Mutating a nanobody against a Marinimicrobia ferredoxin-type protein

A phenylalanine stands on one of the target's helices, in a site it shares with aliphatic side chains and with loops bearing cysteines, prolines and charged residues. The target is a 4Fe-4S ferredoxin-type domain-containing protein from a Marinimicrobia bacterium, and the binder is a 121-residue nanobody (VHH). All structures here are computed, and each outcome comes from comparing predicted interfaces, with nothing measured.

Target sequence: MKKNAEITINEEWCKSCEICVAFCPKKVYEMGRFYPKIVRPEDCTACMLCEKLCPDFAITVTVPDKIEKSQ

Starting nanobody: QVQLQESGGGLVQPGGSLRLSCAASGRTSNVLLDSWFRQAPGKEREFVAVAYRRLGQTFYADSVQGRFTVSRDDAKNTVYLQMNSLKPEDTAVYYCAIDLRLGSHEYKFYWGQGTQVTVSA

This is the structural model for those sequences.
Amino acid sequence: MKKNAEITINEEWCKSCEICVAFCPKKVYEMGRFYPKIVRPEDCTACMLCEKLCPDFAITVTVPDKIEKSQ
Amino acid sequence: QVQLQESGGGLVQPGGSLRLSCAASGRTSNVLLDSWFRQAPGKEREFVAVAYRRLGQTFYADSVQGRFTVSRDDAKNTVYLQMNSLKPEDTAVYYCAIDLRLGSHEYKFYWGQGTQVTVSA
């Protein structure tokens, strides 16, 4: 299915603050034992709020801008 | 334990202003951030504003950017949400929340009880 964004979580940097879970407007995350699980990635709108708010810089959201054709 | 109490809600006409307060009691020495959320009837709770304690960075939902301002009075251990240019769409129960650091990988979100804001002609 179509992705709006790619989400990467750095498990070593994450401090379990739960900010991304609480603040995501589309509830993309649920908290696992030590770091969030990406449970609804298809609902992500690439608003970048979780990346901007993470105090430990453990979440990266990347927007795929291009559909790569053969080259 | 931390307890949060919101106040300042009420009925206001479109275009009006309100200031919400969130007074915190209990141990708040390691709070990472103060925040405001809201929930309109029949909708999911949504982010409104956040202010980080250490560097004072603030972020706002697109729907309130430029109209709402979060601030804090450290002496009173109180965070505020100044709401200007209110619209009927701003009608909701407003909640304050804090993220309290308890340890290296141990945080807890505390939520207030909520205060009703109603914007209607």

Residues are numbered sequentially along each chain, without an antibody numbering scheme. The phenylalanine is the target's F23. Each mutant is a change to the nanobody, made on the running best and compared with it. The first running best is the starting design, which the model cannot place on the target with confidence.

Binding is evaluated for D99→L, in CDR3, which is predicted neither to help nor to hurt. The mutation replaces a negative charge with a hydrophobic side chain, but the nanobody's placement is uncertain with either residue, so there are no dependable contacts to compare. The starting design stays.

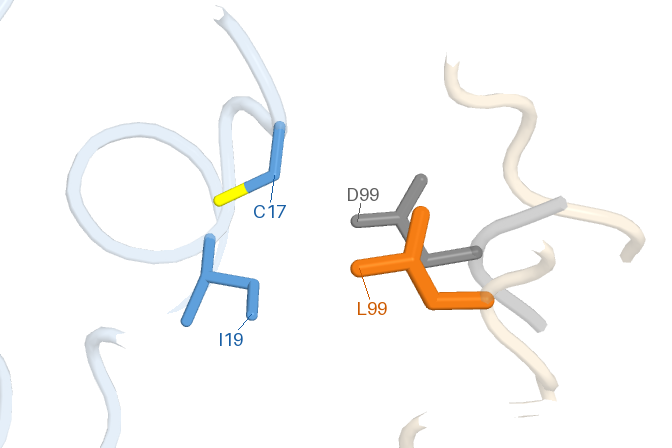
D99→L near target C17 and I19, with the old side chain in gray, the new one in orange and target residues in blue. Dashes in these pictures mark polar contacts in a single prediction; the text goes by what most predictions agree on, which may be fewer bonds.

Should Y107→F be adopted, also in CDR3, the target is expected to be held about equally tightly. The ring stays and only its hydroxyl goes. Again neither version settles into a reliable position, so the comparison says little about what this site prefers. The mutation is set aside.

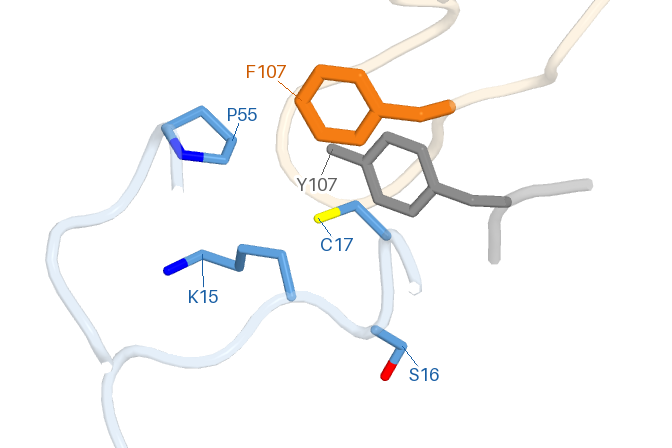
Y107→F with target K15, S16, C17 and P55.

In this model, Y52→S in CDR2 appears to leave the nanobody better at binding the target. With tyrosine there is no trustworthy arrangement of the two proteins; with serine there is one, and S52 just grazes target L53. So light a contact is unlikely to supply the gain itself. More plausibly, removing a bulky ring lets the surrounding nanobody surface approach the target. Y52→S is carried forward.

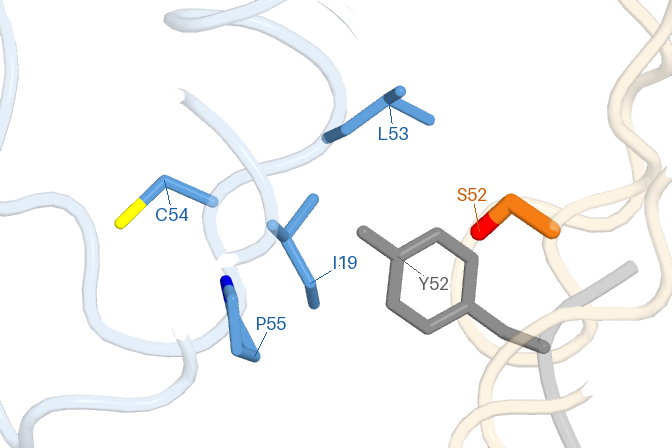
Y52→S with target I19, L53, C54 and P55.

Predicted binding after Y107→F, now made on the design carrying S52, improves. Y107 lies against target K15, C17 and P55 and hydrogen bonds to target D56. F107 keeps the packing and gives up the hydrogen bond. The ring therefore seems to be the useful part, suited to a surface formed by a proline, a cysteine and the hydrocarbon stretch of a lysine, while the hydroxyl may not repay the cost of leaving water. The same mutation made no difference earlier, probably because that background had no settled interface to refine. Y107→F joins the running best.

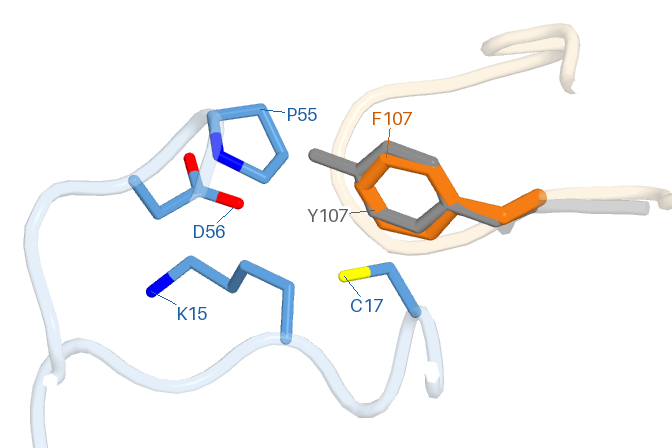
Y107→F with target K15, C17, P55 and D56.

The F107→L variant is a weaker predicted binder than the running best. Leucine still meets target C17 and P55 but no longer reaches K15. Other contacts go too: the salt bridge from nanobody E44 to target K27, the hydrogen bond from nanobody R54 to the backbone of target C54, and the packing of nanobody D99 against target I19. Such scattered losses suggest that the broad, flat ring helps seat the whole nanobody, and that hydrophobicity alone is not enough. F107 stays.

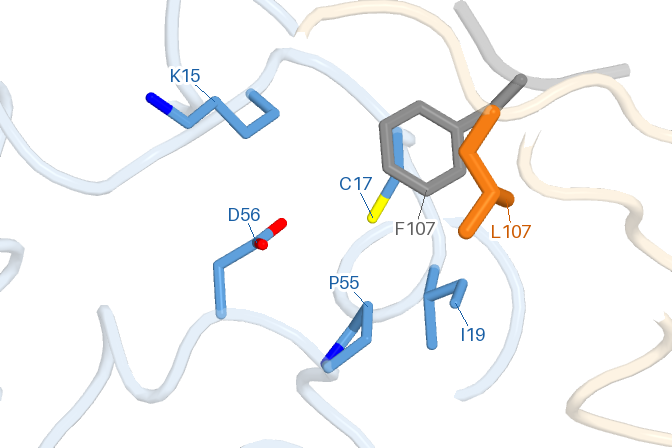
F107→L with target K15, C17, I19, P55 and D56.

When L55→T is introduced into CDR2 of the running best, modelled binding declines. L55 rests against target K52, whose long aliphatic stem is a reasonable partner for a leucine. With threonine the model can no longer place the nanobody reliably. The shorter, more polar side chain presumably cannot cover that stem, though no dependable structure is available to show it. L55 is retained.

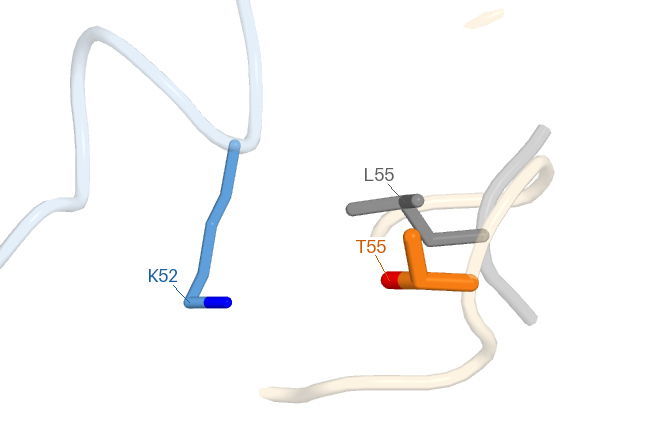
L55→T with target K52.

Binding is evaluated for G103→S, in CDR3, which helps in the prediction. Neither glycine nor serine makes a consistent contact with the target, so the contacts do not explain the gain. Serine allows fewer backbone conformations than glycine and might steady the loop that presents R101 and F107, but that is conjecture. G103→S is carried forward alongside S52 and F107.

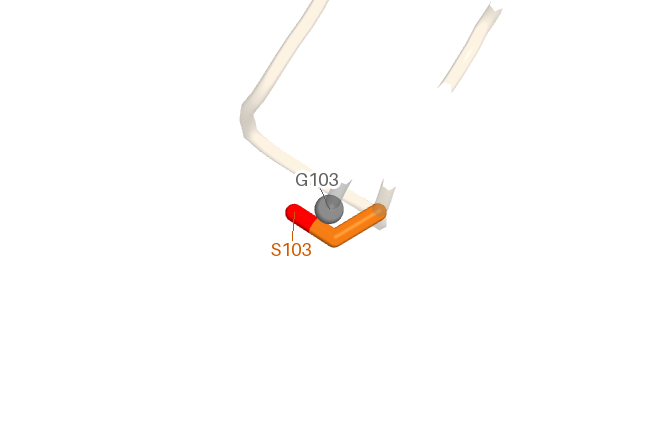
G103→S, with no target residue close enough to be drawn.

Should S104→I be adopted at the next CDR3 position, the predicted grip on the target will be about the same. S104 only brushes target K15, whereas isoleucine makes proper contact with it. The added packing brings no evident benefit, perhaps because a flexible lysine offers little enclosure for another hydrophobic group. The running best keeps S104.

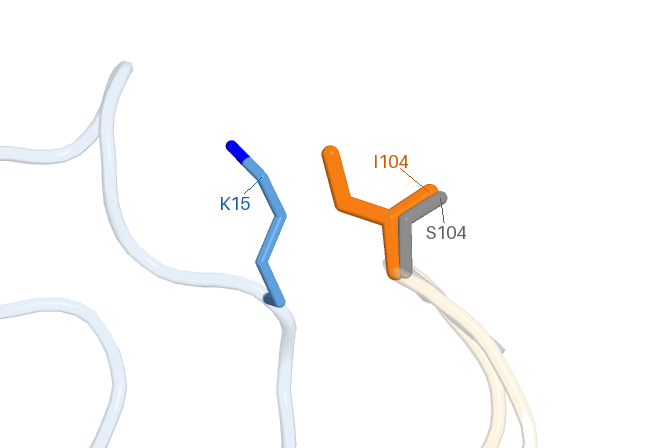
S104→I with target K15.

In this model, S52→R appears to leave the nanobody far worse at binding. The faint contact between serine and target L53 gives way to a complex with no reliable arrangement. Arginine is long and positively charged, a poor match for a leucine and for the neighbouring target K52. Since tyrosine also leaves the placement unresolved, the simplest reading is that this CDR2 position has room only for something small. S52 stays.

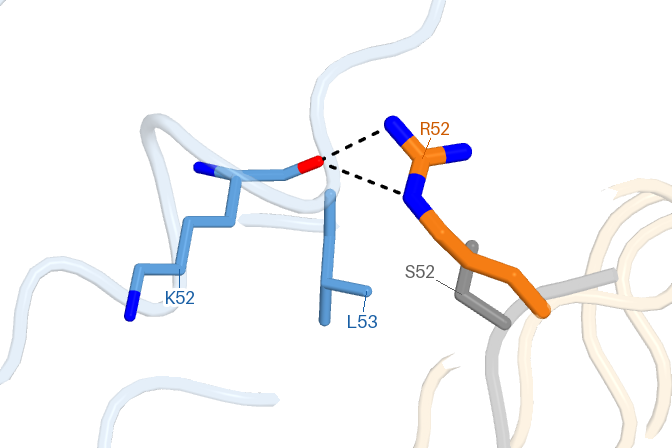
S52→R with target K52 and L53.

Computed binding after V50→A, also in CDR2, deteriorates sharply. V50 sits against target F23 and L53, within the hydrophobic patch formed by the helices. With alanine, the model loses confidence in where the nanobody sits. Removing two methyl groups probably leaves a gap where close packing matters. Shrinking a side chain thus has opposite effects at positions 50 and 52, and V50 is kept.

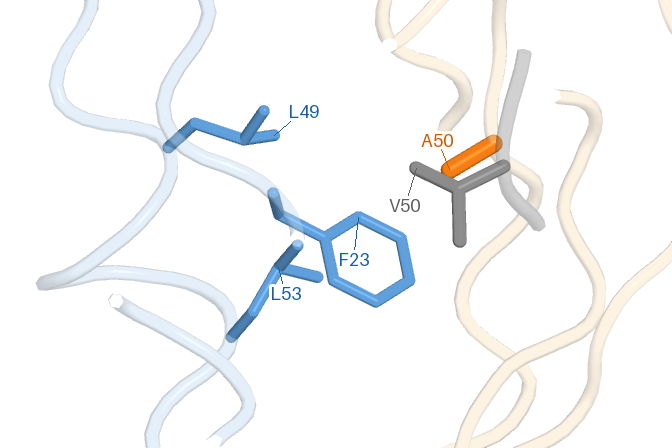
V50→A with target F23, L49 and L53.

The D99→V variant, in CDR3, is predicted to be a stronger binder than the running best. D99 lies against target I19, placing a carboxylate beside a nonpolar side chain. Valine keeps that contact and adds target F23, while nanobody F109 picks up a contact with target E18. The likely benefit is that a compact hydrophobic residue now faces a hydrophobic patch, with no charge to strip of water. Leucine made no difference here, but it was tried before the nanobody had a settled position, so it cannot be fairly ranked against valine. D99→V is carried forward.

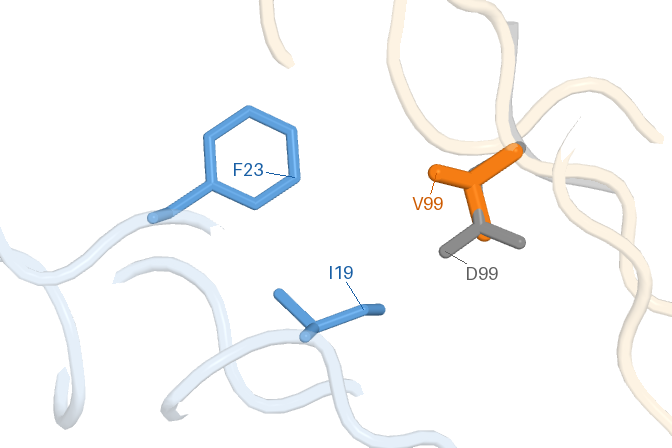
D99→V with target I19 and F23.

When L33→F is introduced into CDR1, predicted binding declines. L33 touches target I19 and F23, and phenylalanine touches these and L53 as well. Elsewhere, however, nanobody R54 loses its hydrogen bond to the backbone of target C54, and nanobody F109 leaves target E18. The larger ring may gain its extra reach by nudging the partners out of register. L33 stays.

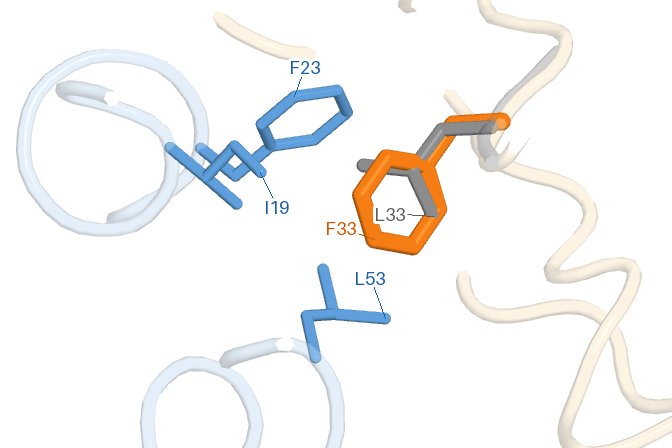
L33→F with target I19, F23 and L53.

Binding is evaluated for F107→P, which is computed to hurt. Proline is still in contact with target K15, C17 and P55, just as phenylalanine is. The losses lie elsewhere: nanobody R54 to the target C54 backbone, nanobody H105 to target K15, and nanobody F109 to target E18. Proline offers a smaller surface and constrains the backbone, so it may reshape CDR3. As with leucine, a nonpolar substitute does not appear to do the aromatic ring's job, and F107 is retained.

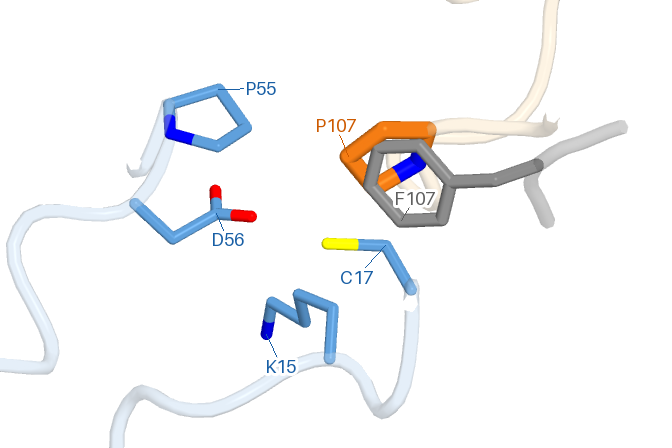
F107→P with target K15, C17, P55 and D56.

Should Q57→E be adopted in CDR2, the target is expected to be held about as tightly as before. Neither side chain has a lasting contact with the target, so the new negative charge has no obvious partner or opponent. Nanobody F109 loses its contact with target E18 at no evident cost, which suggests that this contact contributes little to the other outcomes in which it comes and goes. Q57 stays.

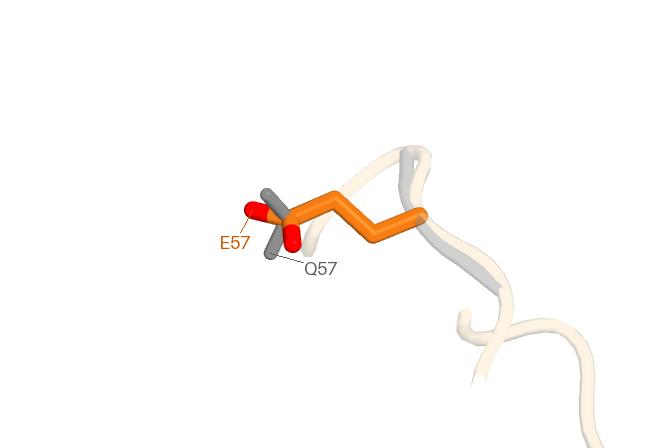
Q57→E, with no target residue close enough to be drawn.

In this model, S104→I, repeated now that V99 is present, appears to leave the nanobody no better or worse at binding. Isoleucine again turns a glancing touch on target K15 into fuller packing, and this time the contact between nanobody F109 and target E18 drops out. In both backgrounds, extra hydrophobic surface here makes no clear difference. S104 is kept.

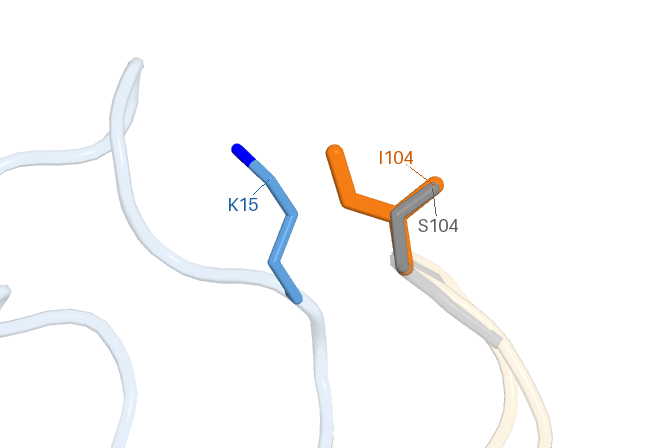
S104→I with target K15.

Modelled binding after L33→I, in CDR1, deteriorates. Both isomers contact target I19 and F23, so the contacts alone do not account for the decline. Isoleucine branches closer to the backbone and may fill the space less neatly. Together with the phenylalanine mutant, this points to a position that is sensitive to shape as well as hydrophobicity. L33 remains.

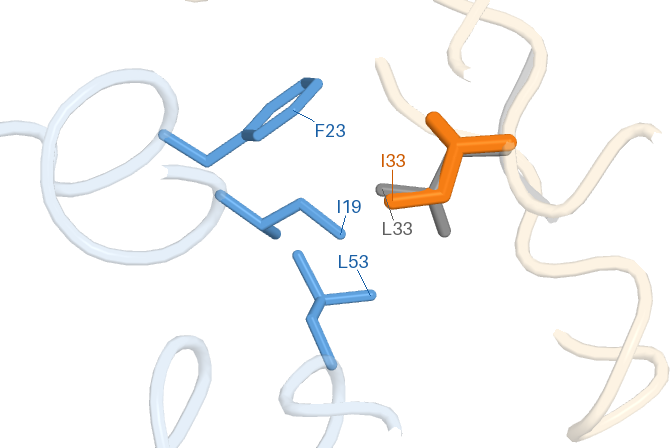
L33→I with target I19, F23 and L53.

The F107→D variant is a far weaker predicted binder than the running best. The ring's packing against target K15, C17 and P55 disappears, and the new carboxylate sits close to the like charge of target D56. Lost nonpolar contact and repulsion probably combine, which would explain why aspartate costs more than leucine or proline does. F107 stays.

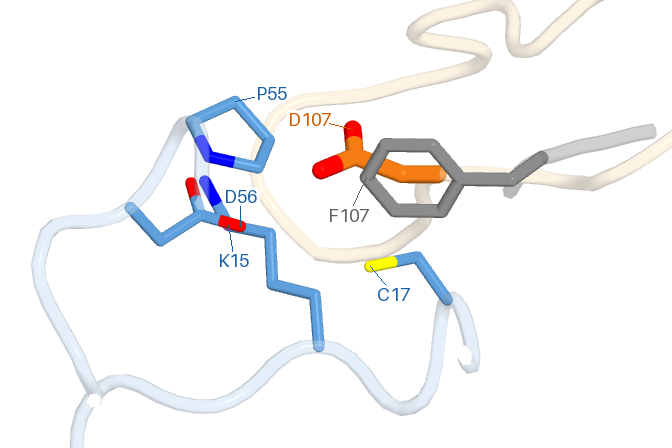
F107→D with target K15, C17, P55 and D56.

When R101→K is introduced into CDR3, binding is predicted to decline. R101 forms a salt bridge with target D56, while lysine has no persistent contact with the target. The charge is unchanged, so the difference probably lies in arginine's longer reach and its flat guanidinium group, which can engage both oxygens of a carboxylate. R101 is retained.

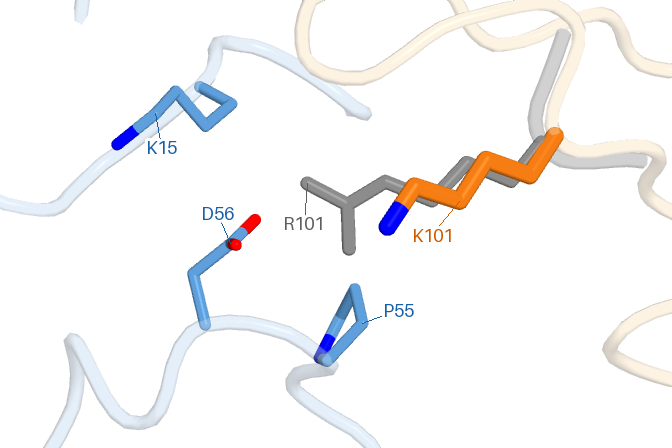
R101→K with target K15, P55 and D56.

Binding is evaluated for V99→Y, which hurts badly in the prediction. Valine fits against target I19 and F23. Tyrosine keeps I19 but abandons F23, instead lying against target C17 and hydrogen bonding to its backbone. Meanwhile nanobody F107 loses target P55, and nanobody F109 loses target E18 and I19. The ring seems too large for the space and displaces its CDR3 neighbours, a cost the new hydrogen bond does not cover. V99 stays.

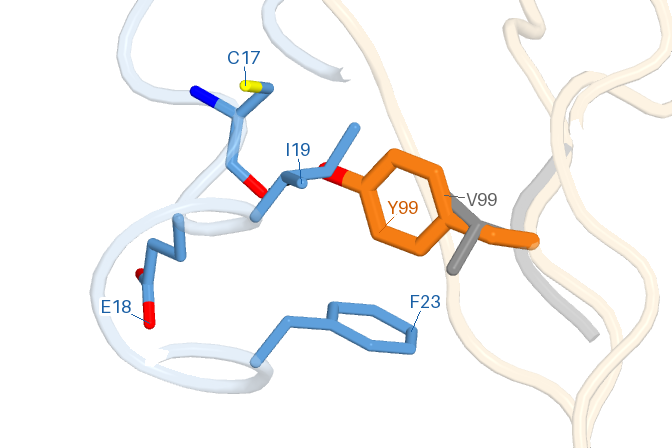
V99→Y with target C17, E18, I19 and F23.

The overall best design is Y52→S + D99→V + G103→S + Y107→F. It is predicted to bind far better than the starting nanobody, although the model is only moderately confident of its interface.

Final nanobody: QVQLQESGGGLVQPGGSLRLSCAASGRTSNVLLDSWFRQAPGKEREFVAVASRRLGQTFYADSVQGRFTVSRDDAKNTVYLQMNSLKPEDTAVYYCAIVLRLSSHEFKFYWGQGTQVTVSA

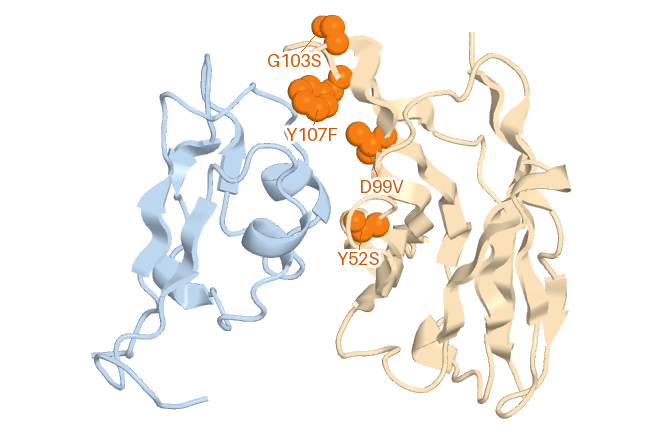
The whole final complex, with the target in pale blue, the nanobody in pale orange and the side chains that differ from the start as orange spheres.

The predictions favor a binder that covers the target's helical patch of I19, A22, F23, L49 and L53 with closely fitted nonpolar side chains. Nanobody L33, V50 and V99 all meet target F23, and the mutants support leucine at 33 and compact valines at 50 and 99. Nanobody S35, F59, F109 and the framework residues F37 and F47 complete this cover, though none is tested by mutation. Position 52 appears to need a small residue to let the surfaces meet.

Around that patch, the predictions favor phenylalanine at nanobody position 107 against target K15, C17 and P55, arginine at 101 for target D56, and leucine at 55 along target K52. Nanobody R54 adds hydrogen bonds to the backbone of target K52 and C54. Serine is preferred to glycine at 103 for reasons the contacts leave open, while 57 and 104 tolerate the substitutions tried. The changes to avoid, by these predictions, are bulk at 33, 52 or 99, a smaller side chain at 50 or 55, a charge facing target I19, and loss of the aromatic ring at 107, above all for an acid beside target D56.